# Editing a minibinder against ScpB

An arginine on a loop near the N-terminus was the most distinctive residue of the site on the target, the SMC-Scp complex subunit ScpB. The starting design, a helical minibinder of 93 residues, met it with backbone and side chains alike.

Target sequence: MAARPHRLSAASLETLAIIAYRQPIGRAEIEEIRGVNVGGVLKSLHERGLIDVVGRGEGLGRPLLYGTTPLFLEQFALRHLEELPRADELAVALRAEPRPL

Starting binder: MSPEEEVRRILEKMAEAEDFDELIELAEEALDVVDKRFPDKIRRPLAVFAFILAITEAIKDLLEEEPPSEEVERKLEKLIEIIERLKELARRR

Modelled complex:
Amino acid sequence: MAARPHRLSAASLETLAIIAYRQPIGRAEIEEIRGVNVGGVLKSLHERGLIDVVGRGEGLGRPLLYGTTPLFLEQFALRHLEELPRADELAVALRAEPRPL
Amino acid sequence: MSPEEEVRRILEKMAEAEDFDELIELAEEALDVVDKRFPDKIRRPLAVFAFILAITEAIKDLLEEEPPSEEVERKLEKLIEIIERLKELARRR
């Protein structure tokens, strides 16, 4: 099999998208949106360096709040959370030879 | 199958895509699902963002396996066009 295990699962991608879009966000709200337990997914995303704890909530228990990291922006070629990869950024990443932006 | 289950199905296939042709086919399925199955202006951007993350990660992975060529560049341009279309759908009213 040529496939590499370093690509994120669908569960991880869905969770990561939620965090990127809604951060700062706690586990309970992520689980409410996903409809399933996300403990393992959060641990995996944290281990990959794509999310981190960015604060604590105001509610009972002061739940951890998550957000994306600078590595997340780098890995997905994003300048801002609302900015999708630009064609010139992906084209540059593809080639050995540079192209004008 | 619910729209959310369809999104997950496509994301799982994207995680396993082994070449650019397969990824393009999946990205086109993602466009169709987003366009036809997600009228909700809150959930549609989440689905789009998840697809774009999956497509971007798959592109980077596939580029490590395939040397640059005119054919690879054409396929990448196609994927970028699909990403732009997904972005437009995320912004629909």

This residue, target Arg7, formed hydrogen bonds with the binder's backbone around the end of helix 1 and a salt bridge with binder Asp61. Helix 1 also lay against target Ala10 and Glu14, helix 3 crossed a largely hydrophobic surface from target Tyr21 to Phe76, and helix 4 reached target Ala87 and Leu90. All structures and binding outcomes here came from computation, not from experiment.

## Round 1: V72T/L76M

V72T/L76M left computed binding about the same, and the starting design was retained. Both edits lay in binder helix 4. Position 72 had no stable contact as valine or threonine, while Met76 gave up the packing of Leu76 against target Leu90, suggesting that this contact contributed little.

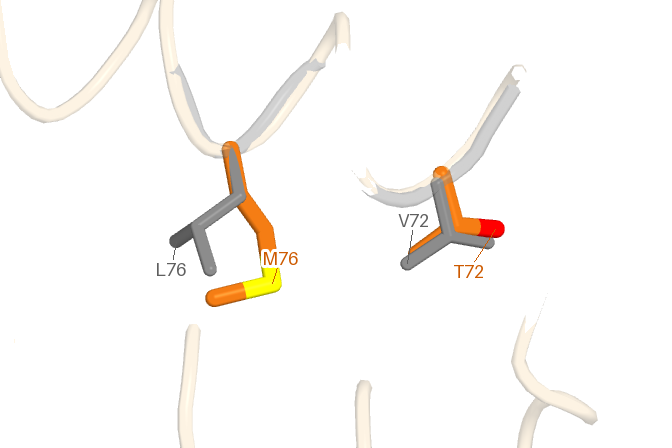
L76M and V72T, with the old binder overlaid on the new pose; close-ups show old side chains in gray, new ones in orange and target residues in blue, though none is near enough to appear here. Throughout, dashed lines are the polar contacts of just the one model drawn; the discussion ignores those that don't recur across predictions.

## Round 2: E57W/D61E

E57W/D61E, in helix 3, scored below the starting design. Binder Glu57 had hydrogen-bonded to the backbone of target Leu8, whereas Trp57 bonded to that of target His6 and leaned on Gln75 and Phe76. Binder Glu61 kept the salt bridge to target Arg7, but the pose shifted and binder Met14 lost its bond to that arginine. The larger side chains may have crowded the loop.

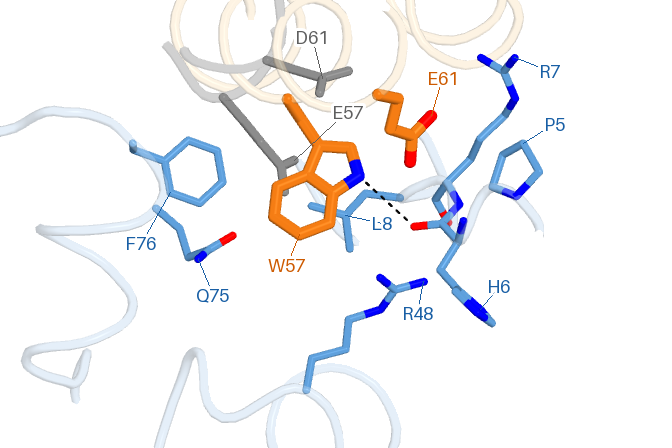
E57W and D61E beside target His6, Arg7, Leu8, Gln75 and Phe76.

## Round 3: A15G/L46T

A15G/L46T made no appreciable difference to predicted binding and was not kept. Binder Gly15 preserved the hydrogen bond to target Arg7, which needed only the backbone. In helix 3, Thr46 still touched target Ile18 but exchanged Tyr21 for Ala17, so smaller residues appeared tolerable at both positions.

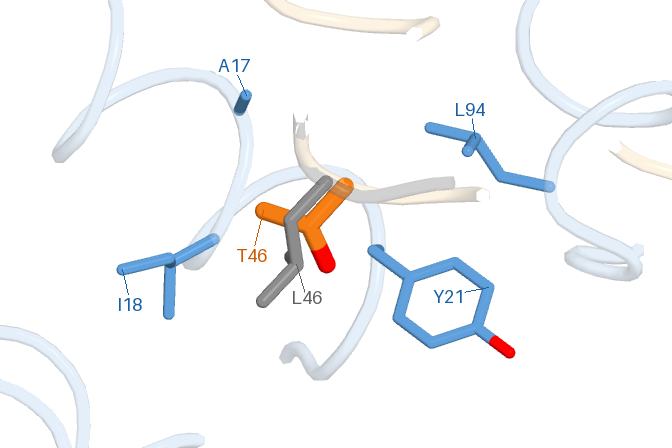
L46T with target Ala17, Ile18 and Tyr21.

## Round 4: L53K/E73S

L53K/E73S was predicted to impair binding severely, and the variant could not be placed reliably on the target. In helix 3, Leu53 had nestled among target Leu16, Ala17, Phe72 and Phe76, while Glu73 in helix 4 had no lasting partner. Burying a charge in that hydrophobic patch was the likelier cause, although the edits were not separated.

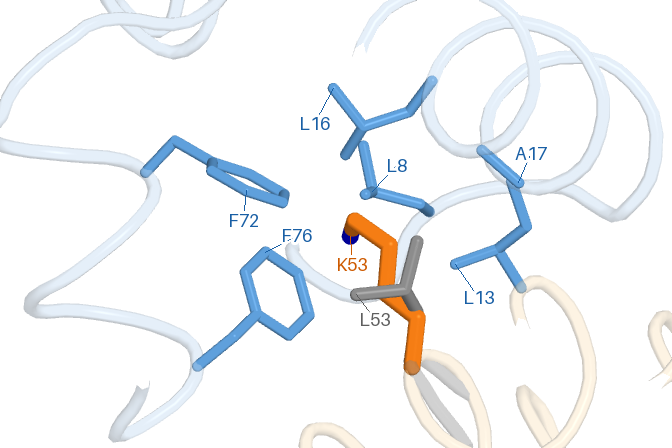
L53K overlaid on the earlier design's pose, among target Leu16, Ala17, Phe72 and Phe76.

## Round 5: L53Q/L63R

Computed binding went down with L53Q/L63R. In a shifted pose, binder Gln53 touched target Leu13, Leu16 and Phe76 but no longer Ala17 or Phe72. Position 63, further along helix 3, made no consistent contact in either form. Even an uncharged polar group thus seemed a poor match for the patch.

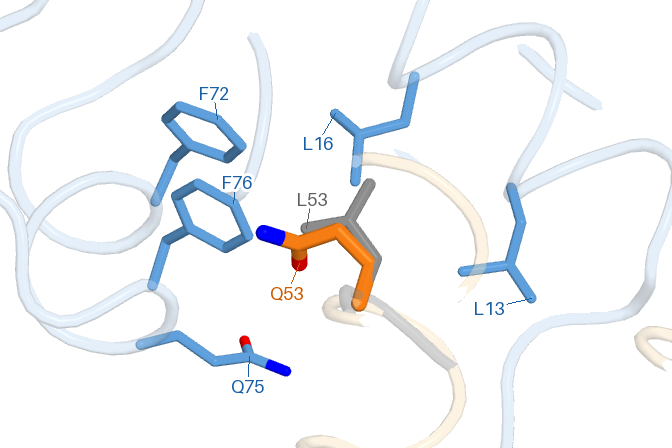
L53Q near target Leu13, Leu16, Phe72 and Phe76, with the old binder superimposed on the new pose.

## Round 6: A58L/I80V

A58L/I80V scored level with the starting design, which remained the best design so far. In helix 3, Leu58 rested against target Arg7, which alanine had only grazed, but binder Asp61 lost its own packing there. In helix 4, Val80 kept target Ala87 and traded Leu90 for Ala91. Gains and losses may have cancelled.

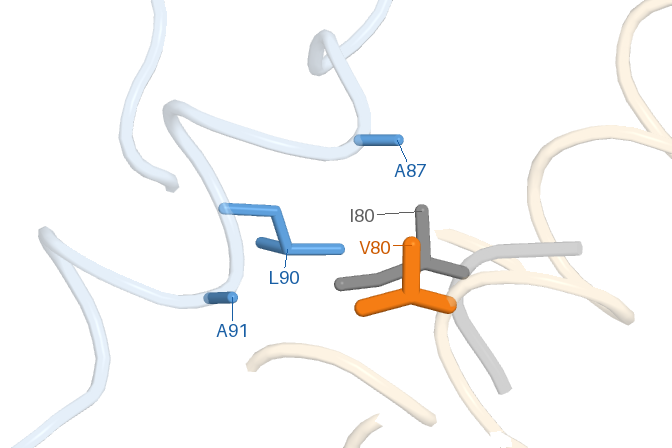
I80V with target Ala87, Leu90 and Ala91.

## Round 7: R8G/L11I

The R8G/L11I variant was less likely to bind, by the model. Glycine removed the salt bridge from binder Arg8 to target Glu14, and Ile11, also in helix 1, kept target Ala10 but moved from Glu14 to Leu13. Losing both contacts with that glutamate probably outweighed any relief of repulsion between binder Arg8 and target Arg34.

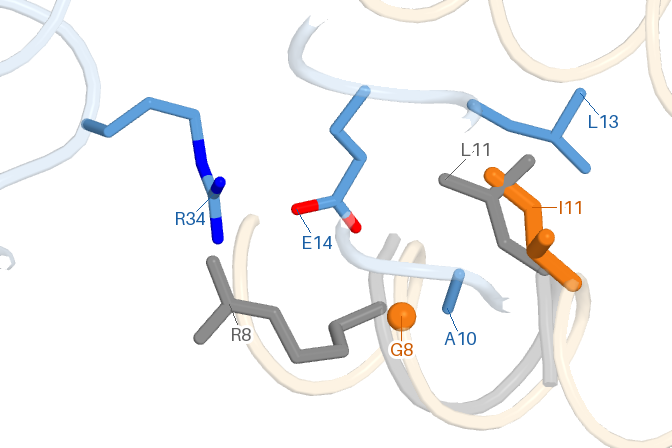
L11I and R8G facing target Ala10, Leu13, Glu14 and Arg34.

## Round 8: A17P/L46M

A17P/L46M scored far below the starting design and yielded no dependable pose. Binder Ala17, in the loop after helix 1, had bonded to target Arg7 through its backbone, and binder Leu46 had lain against target Ile18 and Tyr21. Proline restricts backbone geometry and may have distorted the loop, but a role for methionine could not be excluded.

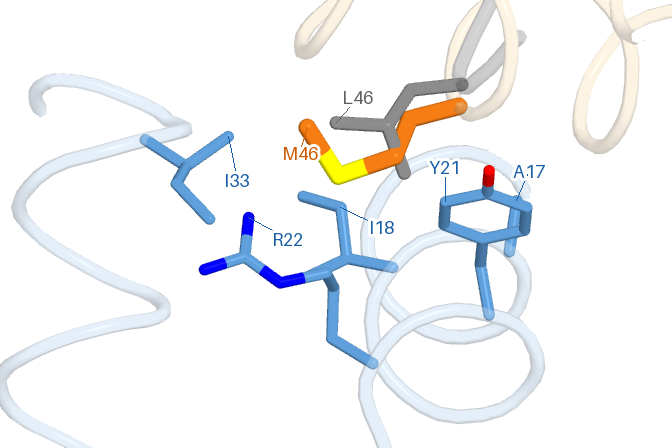
L46M with target Ala17, Ile18, Tyr21, Arg22 and Ile33.

## Round 9: E57I/E65Q

E57I/E65Q, both in helix 3, was expected to hurt binding. Binder Ile57 still contacted target Arg7 and Leu8 and added Phe76, but its side chain could not hydrogen-bond to the Leu8 backbone. A new hydrogen bond from binder Gln65 to target Arg4 apparently did not compensate.

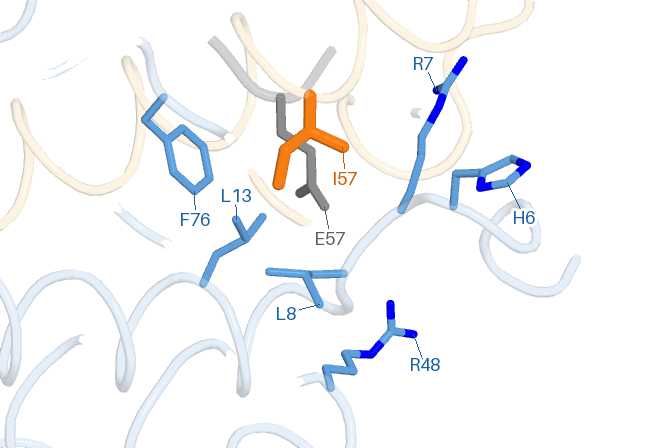
E57I beside target Arg7, Leu8 and Phe76.

## Round 10: P45T/K87S

P45T/K87S was predicted to improve binding and became the best design so far. In helix 3, Thr45 met target Tyr21 as proline had, and position 87 in helix 4 still only brushed the target, so the edited residues' contacts did not explain the gain. Elsewhere, binder Ala58 and Ile59 gained packing against target Arg7 and Leu94, respectively, and binder Glu73 formed a salt bridge with target Arg95.

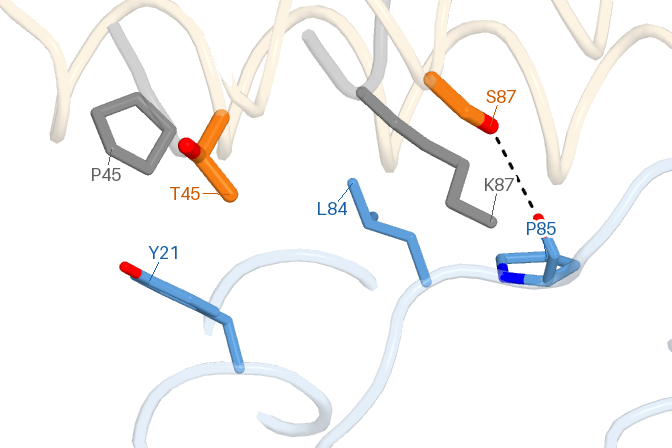
K87S and P45T with target Tyr21, Leu84 and Pro85.

## Round 11: A15V/I42E

Computed binding went up with A15V/I42E, and both edits were carried forward. Binder Val15 kept the backbone bond to target Arg7 and added contact with Ser9. In helix 3, Ile42 had scarcely reached target Arg22, whereas Glu42 formed a salt bridge with it and lay against target Tyr21. The charge pair, the extra packing or both could have been responsible.

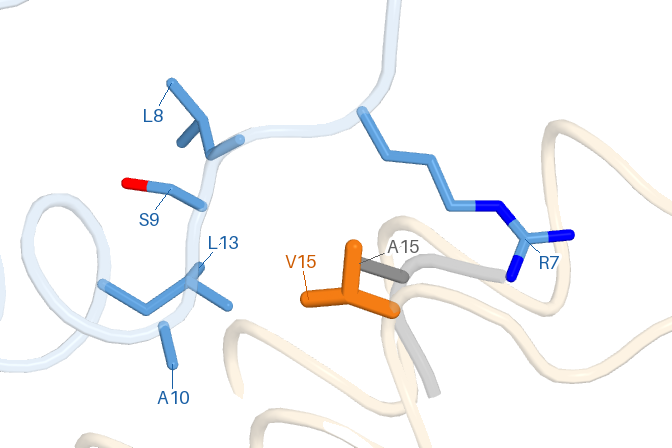
A15V next to target Arg7, Leu8, Ser9 and Ala10.

## Round 12: R8D/V15D

R8D/V15D scored far below the best design so far. Binder Asp8 put a negative charge beside target Glu14, where arginine had made a salt bridge. Binder Asp15 lost both the bond to target Arg7 and the packing on Ser9. Helix 1 had probably been weakened at two points at once.

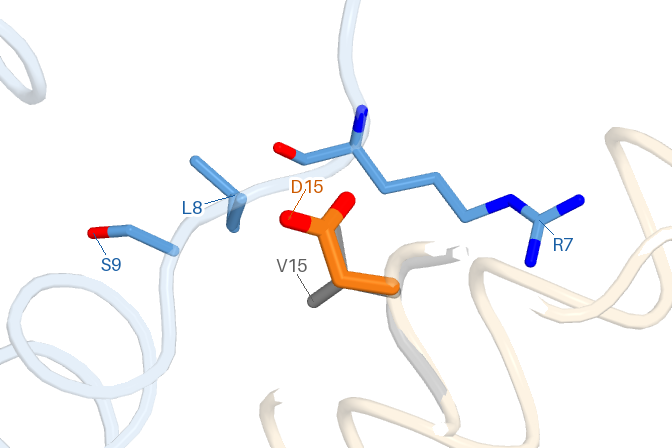
V15D near target Arg7, Leu8 and Ser9, with the old binder overlaid on the new pose.

## Round 13: V15D/E42R

With V15D/E42R, computed binding dropped sharply. Binder Asp15 held the backbone bond to target Arg7 this time but again lacked the Ser9 packing. Binder Arg42 replaced the salt bridge to target Arg22 with two neighbouring positive charges. Repulsion was a plausible contributor, though its share could not be separated from that of the aspartate.

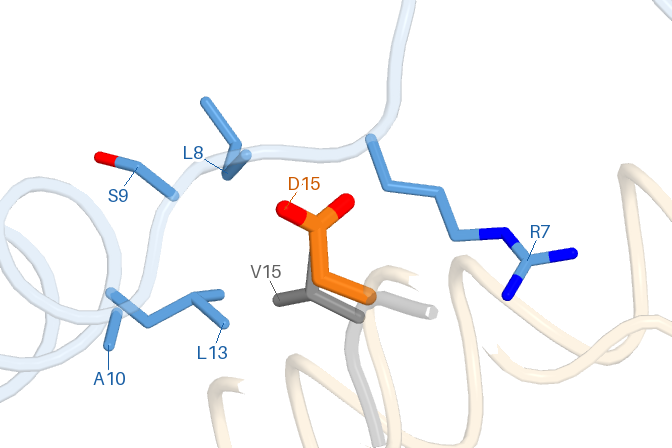
V15D with target Arg7, Ser9, Ala10 and Leu13.

## Round 14: E12Y/E57F

By the model, E12Y/E57F made the design much less likely to bind. Position 12 in helix 1 only skimmed target Ala10 before and after. Binder Phe57 touched target Leu8 and Phe76 but lost the Leu8 backbone bond and the Arg7 contact. As in the variant with tryptophan here, binder Met14 also released target Arg7, suggesting that an aromatic ring disturbed the fit around the loop.

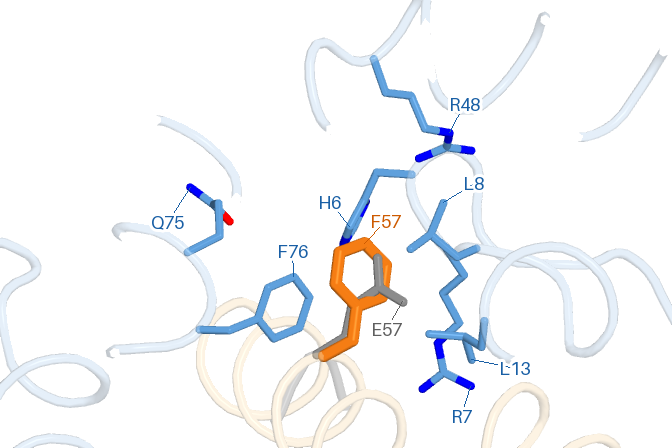
E57F among target His6, Arg7, Leu8 and Phe76.

## Round 15: F49I/E57Q

F49I/E57Q scored above the best design so far and replaced it. Binder Gln57 preserved the contacts of glutamate, including the bond to the target Leu8 backbone, and its neutral amide may have been less costly to bury. Also in helix 3, Ile49 kept target Ala17 and Tyr21 while giving up Ala20 and Leu84. The contacts alone did not account for the improvement.

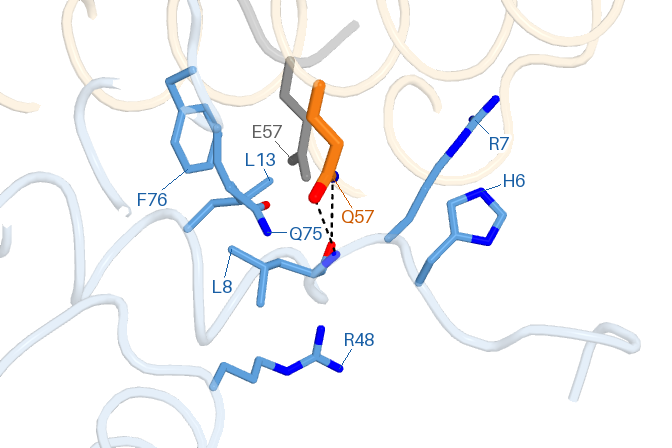
E57Q among target His6, Arg7, Leu8 and Phe76.

## Round 16: L11Y/D61E

L11Y/D61E was expected to hurt binding greatly and was not kept. Binder Tyr11 added a hydrogen bond to target Glu14, but binder Arg8 stopped packing against that residue. Binder Glu61 retained the salt bridge to target Arg7 while losing the hydrogen bond and packing that aspartate had made with His6. Either larger side chain may have upset a close fit.

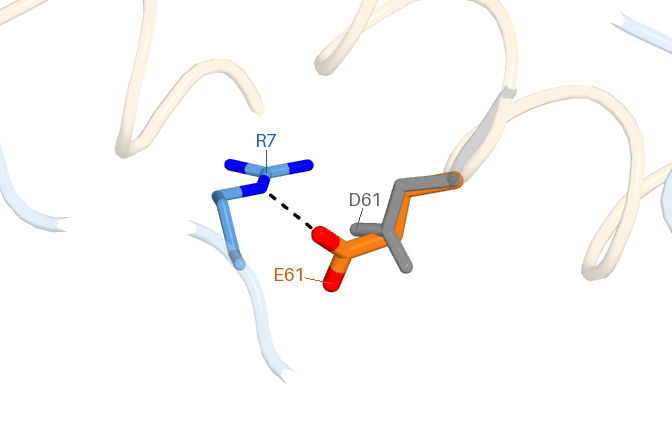
D61E beside target Arg7, with the old binder superimposed on the new pose.

## The resulting design

The overall best design came from round 15. It carried A15V/I42E/P45T/F49I/E57Q/K87S and scored far above the starting design in predicted binding, with a confidently modelled interface.

Final binder: MSPEEEVRRILEKMVEAEDFDELIELAEEALDVVDKRFPDKERRTLAVIAFILAITQAIKDLLEEEPPSEEVERKLEKLIEIIERLSELARRR

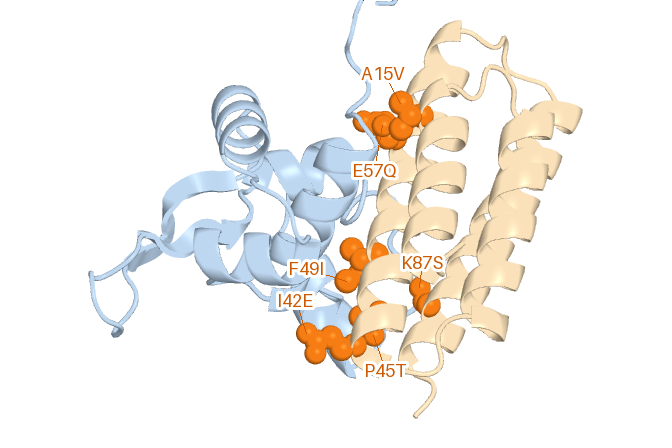
The whole final complex, with the target in pale blue, the binder in pale orange and side chains that differ from the start as orange spheres.

## What the predictions favored

At the target's N-terminal loop, the predictions favored a close polar fit. The backbone of binder Met14, Val15 and Ala17 held target Arg7, and binder Asp61 engaged both target His6 and Arg7. Binder position 57 was best served by a side chain able to hydrogen-bond to the target Leu8 backbone, either glutamate or, as in the best design, glutamine.

Along helix 3, the preferred surface was mostly nonpolar. Binder Leu53 filled the patch formed by target Leu16, Ala17, Phe72 and Phe76, and binder Thr45, Leu46 and Ile49 gathered around target Tyr21. Complementary charges flanked this surface, with binder Arg8 facing target Glu14 and binder Glu42 facing target Arg22.

Because the edits came in pairs, each single-position preference remained an inference. Within that limit, the predictions argued against a polar or charged residue at binder position 53, a hydrophobic or aromatic one at 57, aspartate at 15, loss of the positive charge at 8 and a positive charge at 42. Less certainly, they also disfavored proline at 17, tyrosine at 11 and the longer glutamate at 61.